Interviewer: A cysteine sits just past the end of a strand at this site, which also takes in greasy helices and loops. The target is a DJ-1/PfpI domain-containing protein from Neognathae, possibly just one domain of it.

Target sequence: MTFISALHLIDCSFQGGFGVAKNLCSWAVDGKNCTVNEYVNSTLRAFHSAKKPIGLCCISPVLAAKVFPGCEVTVGQDKNIDGRFPDAETASAIAELGCKHICKDVSESHVDKANKIVTTCAFMCKAPLHEIFDGIGTMVEEVLKLA

Starting minibinder, 67 residues: SFFFSYYLLIIPLDGVLLIIFASPEAEDEEEEEEGEYEVGKYSYRLSLEEDKDDNVYLLELEVKENQ

In silico complex, binder last:
Amino acid sequence: MTFISALHLIDCSFQGGFGVAKNLCSWAVDGKNCTVNEYVNSTLRAFHSAKKPIGLCCISPVLAAKVFPGCEVTVGQDKNIDGRFPDAETASAIAELGCKHICKDVSESHVDKANKIVTTCAFMCKAPLHEIFDGIGTMVEEVLKLA
Amino acid sequence: SFFFSYYLLIIPLDGVLLIIFASPEAEDEEEEEEGEYEVGKYSYRLSLEEDKDDNVYLLELEVKENQ
């Protein structure tokens, strides 16, 4: 096979920063008590049970936190350091679900090796575009290393 | 923000799941980053575009197995 796929990303930078949470689960309304979309839940579980790697950026790491209790994810920082993380309370909500929120800067990603889940905050952070790009790039690299 | 389309794309890549955020095409691009990279038997192209006036983002990712 000489070509696998092109991927499309869901933009998370609208008012409130929770577009994915609204369309793929009810996070924007219900927070940590949200219900994840049935097809999203089934796909995540199928990949995880098959030991296939999963990459999630921006607000979408909350999907892993809901579906895989005890997993490790990042949405950036757990405090709004210098106004750079306006939705930092998302990290606390992830921790309350029984998951491990790992604080990372915008140009970094986090690898949960046991679950094969790679995450990065992307537009959860107010940062220059090249830093966001670098963080997403590291997530893609780590996912492909686990493939 | 009123016209953002949000898609969860779950693309099987021979045992890989990438869940990434996407928006429709942006007009009058103001900033962009792009690159092509190799990781093991894979190569990928990543581009990220931002129009801060419209607060619109477009991220494109293409992945190819080099066999």

How do they meet?

Designer: The structures and binding outcomes here all come from computation, not measurement. Binder strand 2 pairs with the target's backbone at P53 and G55, while strands 3 to 5 cover the helical stretch from target L129 to L144. Each design edits the best binder so far, called the template.

Interviewer: Take Y6F, I10E, L59D and K64E. Binder loop residue Y6 touches target I10, while the binder's own I10 has no steady partner. On strand 5, L59 meets target I136 and K64 meets target F3.

Designer: The design performs about the same in silico, so the template stays. The pose shifts, F6 moves to target L24, and D59 loses its contact. Binder V56 gains target F123, L129 and I132, which may compensate.

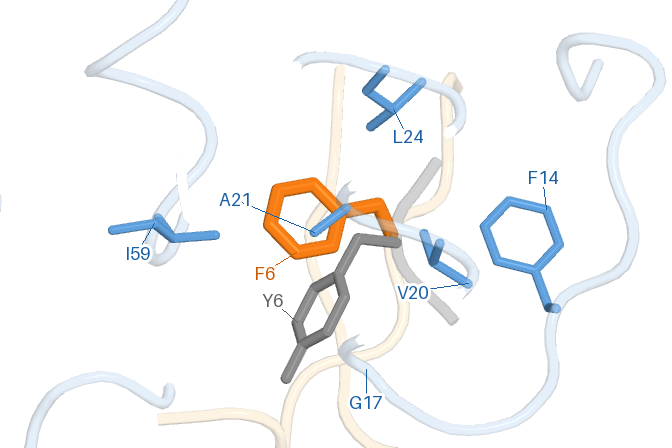
Y6F near target F14, V20 and L24, with the old side chain gray, the new one orange and target residues blue. Throughout, dashed lines are the polar contacts of just the one model drawn; a bond that most other predictions lack is treated as absent in the text.

Interviewer: What about L13F and L61N? Binder L13 has no lasting contact, and L61, on strand 5, rests on target V140.

Designer: That is a far poorer predicted binder, with no reliable pose. A polar amide probably suits target V140 less than leucine does, though L13F could contribute.

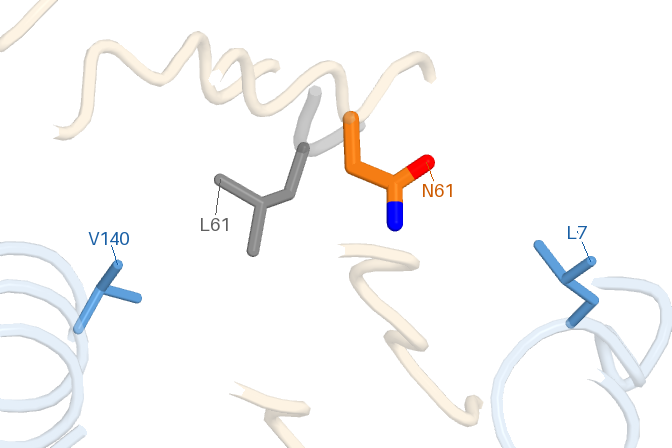
L61N beside target L7 and V140.

Interviewer: And I19P, F21L, L46E and E50G? On strand 2, I19 hydrogen-bonds to target G55, and F21 covers a patch including target C57 to S60. On strand 4, L46 touches target F133 and I136, while E50 is free.

Designer: It underperforms badly in silico and cannot be placed with confidence. Proline lacks the backbone NH used in strand pairing, and glutamate brings charge to a greasy patch. Either could be responsible.

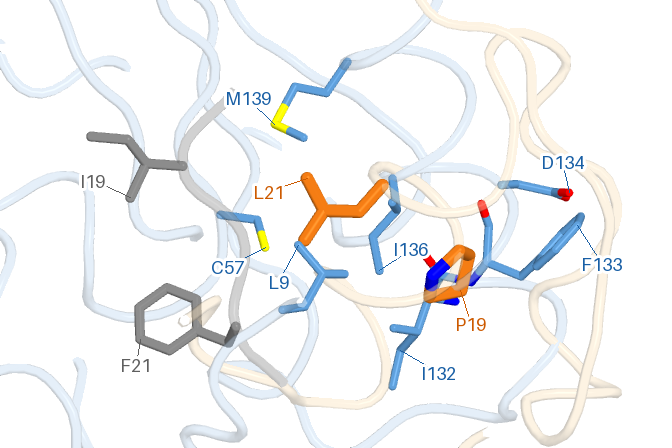
F21L and I19P, overlaid on the earlier pose, with target C57, F133 and I136.

Interviewer: Next come L17K, Y44E, L61E and E62H. Binder L17 lies against target T43, L44, F47 and I54. Binder Y44 bonds to the backbone of target G137 and shares target V140 with L61, while E62 grazes target S5.

Designer: Predicted binding is much poorer, and no dependable pose emerges. Three hydrophobic contact residues become charged together, which likely makes them costly to bury.

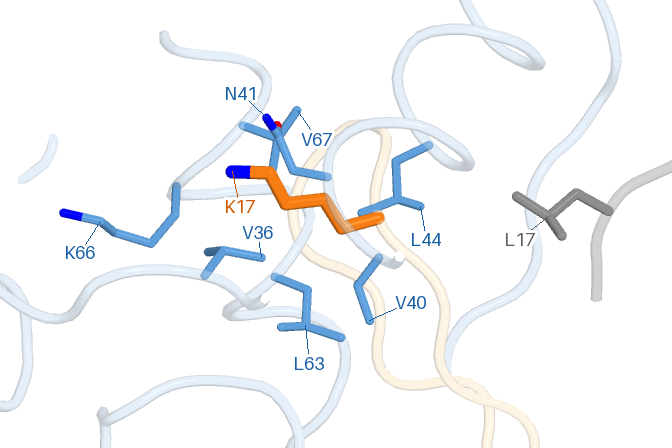
L17K, overlaid on the earlier pose, with target V40, L44 and L63.

Interviewer: S1N and E65R sit near the binder's ends, where S1 touches target F14 and E65 brushes target M1. What happens?

Designer: It comes out about level in silico, and the template is unchanged. Neither new residue holds a contact in the shifted pose, suggesting the old contacts matter little.

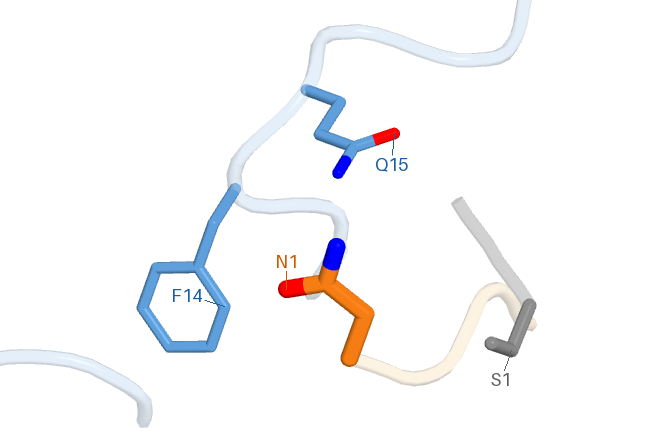
S1N near target F14 and Q15.

Interviewer: How about G15D, I20G and L48V? Binder G15, in a loop, skims target F47, K52 and P53, and I20 skims target I10 and C57. On strand 4, L48 meets target F123, L129 and F133.

Designer: This is a better predicted binder and becomes the template. V48 keeps target L129 and F133, while D15 and G20 make only light contact. Binder I10 reaches target Y39, and the backbone of I19 gains a hydrogen bond to target S60. Trimming position 20 may let strand 2 settle, but no edit is isolated.

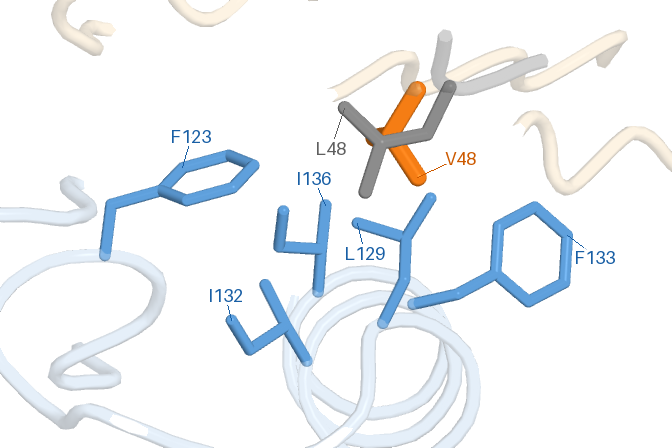
L48V among target F123, L129 and F133.

Interviewer: Then L8A, L9W, E33N and Y42F. On strand 1, L8 now touches target L24 and V40, and binder L9 touches target L9. Binder E33 lies on target L129, H130 and F133, and Y42 on target L144 and A147.

Designer: The design underperforms in silico. The pose shifts, A8 moves to target V20, W9 finds no steady partner and N33 loses target L129, while F42 keeps its contacts. One leucine's replacement may be too small and the other's too bulky.

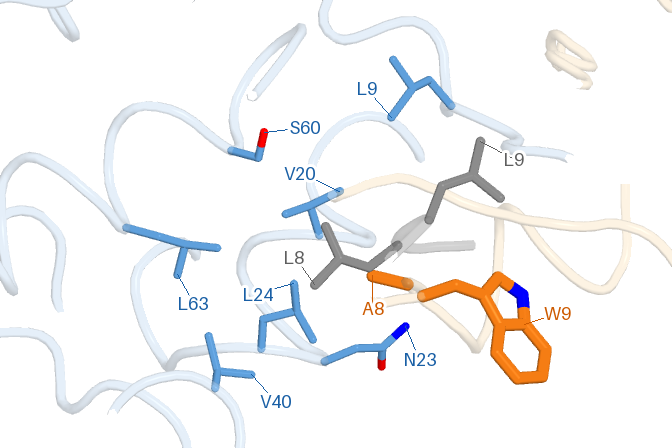
L8A and L9W with target L9, V20, L24 and V40.

Interviewer: What of S5I, G35L and E50M? Binder S5 is free, G35 on strand 3 grazes target F133, and E50 now leans on target F123 and L129.

Designer: They give a far poorer predicted binder with no trustworthy pose. Leucine might not fit where glycine sits, but the contacts don't settle the cause.

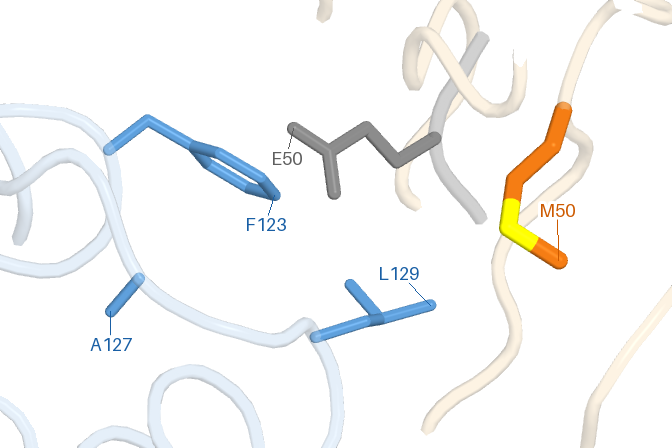
E50M near target F123, A127 and L129.

Interviewer: L8P and P12R are both on strand 1, where L8 touches target L24 and V40, and P12 touches target F47. How do they fare?

Designer: The pair outperforms the template in silico and is carried forward. P8 meets target I10 and L24, and R12 keeps target F47. In the shifted pose, binder D15 forms a salt bridge with target K52, L18 gains target V140, and I19 gains target L63. Moving the proline may reshape strand 1 so that its neighbours sit better.

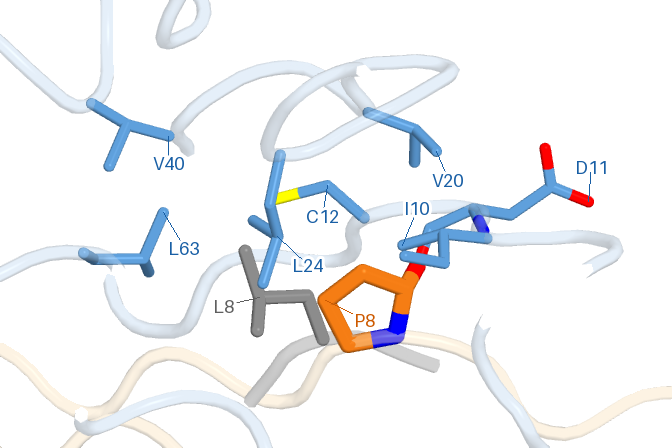
L8P with target I10, L24 and V40.

Interviewer: Now V48L and E49R, on strand 4. V48 touches target L129 and F133, and E49 only brushes target L129.

Designer: It underperforms by a wide margin in silico. L48 adds target F123 and I132, and R49 stays marginal, but the pose shifts. The salt bridge to target K52 goes, and binder L18 loses target M139 and V140. A local gain seems to come with losses elsewhere, and either edit could be the cause.

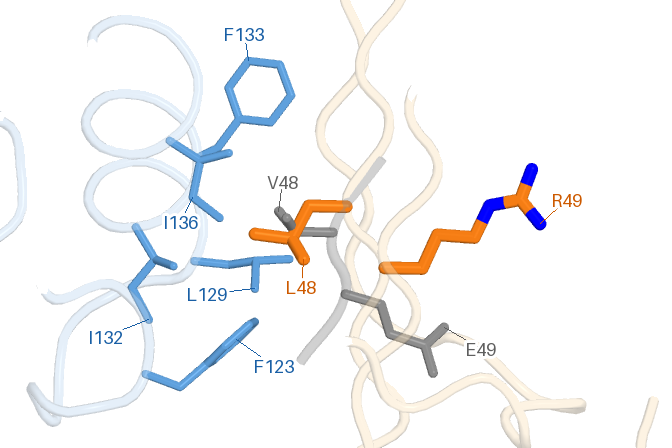
V48L and E49R beside target F123, L129, I132 and F133.

Interviewer: And P8R with Y42V? Binder P8 sits on target I10 and L24, and Y42, on strand 4, covers target L144 and A147.

Designer: A much poorer predicted binder results, with its placement uncertain. Arginine brings charge to a nonpolar patch, and valine may lack an aromatic ring's reach.

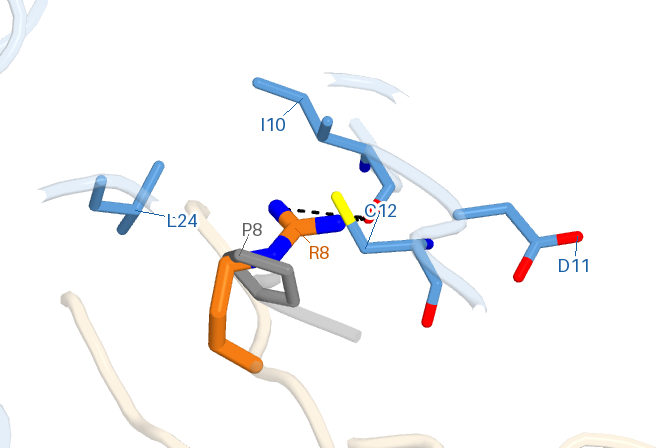
P8R near target I10, D11, C12 and L24.

Interviewer: Consider S23P, E32V, E33L and V48L. Loop residue S23 is free, and E32 grazes target L129. On strand 3, E33 touches target L129, H130 and F133, hydrogen-bonding to that histidine but lying near target D134. V48 still meets target L129 and F133.

Designer: This design outperforms in silico and is the new template. L33 keeps the packing, giving up the hydrogen bond but removing a like-charge pairing. L48 adds target I132 and I136, and P23 gains target F123. As the pose shifts, binder F3 reaches target I59, and Y6 reaches target C58 and F123. Less repulsion and more hydrophobic cover plausibly help. Since V48L is also in a losing design, its effect may depend on its neighbours, or E49R may explain that loss.

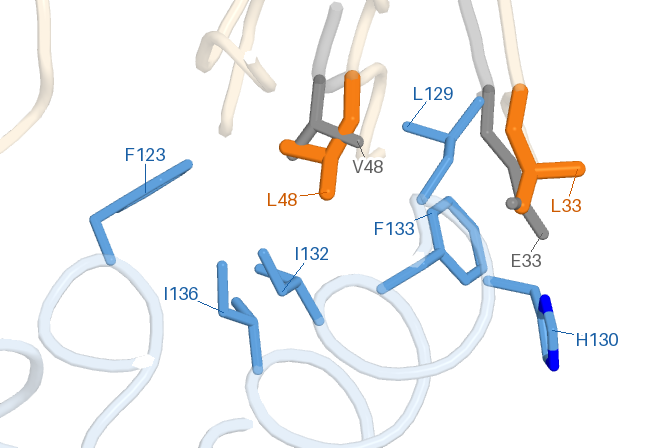
V48L and E33L against target L129, H130, I132, F133 and I136.

Interviewer: What about I19F, L33E and L58I? Binder I19 pairs with target G55 and C57, its side chain among target L44, L56, S60 and L63. L33 covers target L129, H130 and F133, and L58, on strand 5, touches target F123.

Designer: It is a far poorer predicted binder, lacking a credible pose. Earlier templates dock with E33, so I suspect phenylalanine crowds the space around position 19, though the other edits may add to the loss.

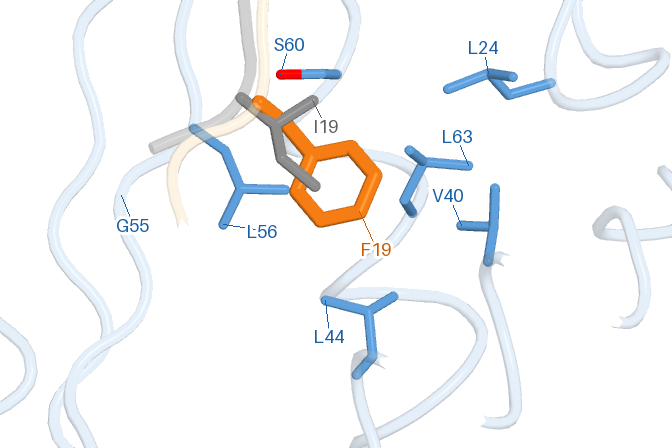
I19F among target L44, L56, S60 and L63.

Interviewer: Next, P8S, F21D and N66S. Binder P8 now touches target A21 and L24, F21 lies on target L24, C58, I59 and S60, and N66 is free.

Designer: In silico, it underperforms heavily. S8 bonds to the backbone of target V20, but D21 holds nothing, and binder F3 and Y6 lose their recent gains as the pose shifts. A small, charged aspartate probably cannot replace the ring.

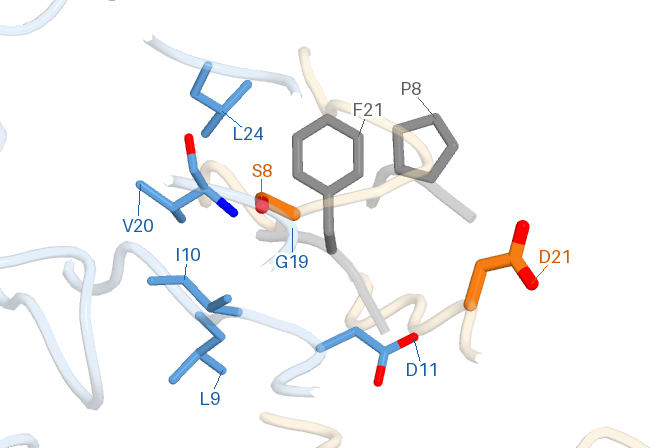
F21D and P8S with target I10, V20 and L24.

Interviewer: How about L17R, L46I, L58F and E65R? Binder L17 pairs with target P53 and G55 and nestles against target L44, F47 and I54. L46 meets target F133 and I136, L58 meets target F123, and E65 is free.

Designer: Predicted binding is far poorer, and the binder adopts a different pose. R17 and F58 have no stable contacts, and I46 keeps only target F133. As with L17K, charge at this hydrophobic position is a likely cause, though neither edit comes alone.

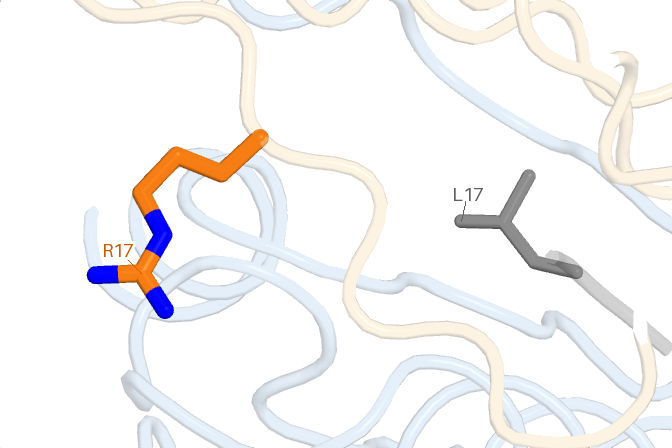
L17R, with the old binder overlaid on the new pose and no target residue close enough to draw.

Interviewer: And Y6F, E60Y and E65H? Binder Y6 rests on target C58 and F123. On strand 5, E60 skims target L7 and E65 has no partner.

Designer: The design greatly underperforms in silico. Y60 and H65 engage target L7 and T2, but F6 moves to target H8, and the shifted pose loses the salt bridge to target K52. Y6F appears earlier in a neutral design, so either the tyrosine matters more here or the strand 5 edits pull the binder away.

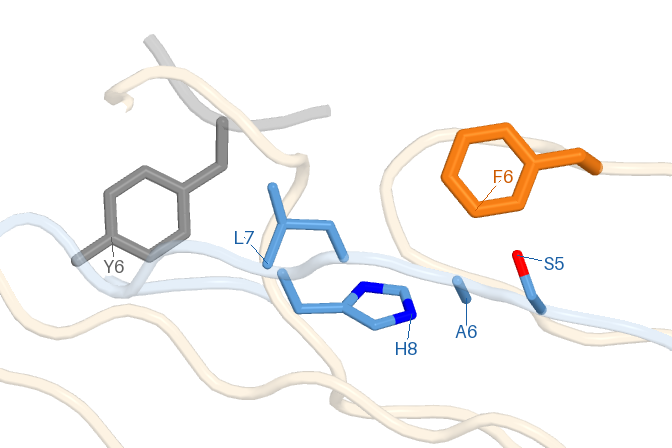
Y6F near target S5, A6, L7 and H8.

Interviewer: Which design is best overall?

Designer: The template carrying L8P, P12R, G15D, I20G, S23P, E32V and E33L, with position 48 back at leucine. It is a far better predicted binder than the start, and its modelled interface is confident.

Final sequence: SFFFSYYPLIIRLDDVLLIGFAPPEAEDEEEVLEGEYEVGKYSYRLSLEEDKDDNVYLLELEVKENQ

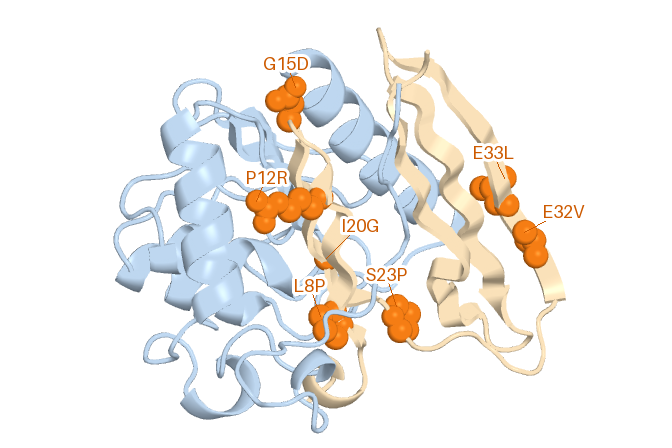
The final complex, with the target pale blue, the binder pale orange and side chains that differ from the start as orange spheres.

Interviewer: So what does this target want from a binder?

Designer: The predictions favor a strand paired with target P53, G55 and C57, carrying aliphatic side chains at binder positions 17 and 19 and an aromatic ring at 21. They also favor hydrophobic cover along target L129 to L144, from binder leucines 33, 46, 48 and 61 and tyrosines 42 and 44. At the edges, they favor binder D15 opposite target K52, P8 on target L24, and Y6 and P23 on target F123.

They disfavor charged or small polar side chains at binder positions 17, 21, 44, 46 and 61, proline or extra bulk at 19, and local gains that displace the rest of the interface. Because the edits come in groups, each single-position preference remains an inference.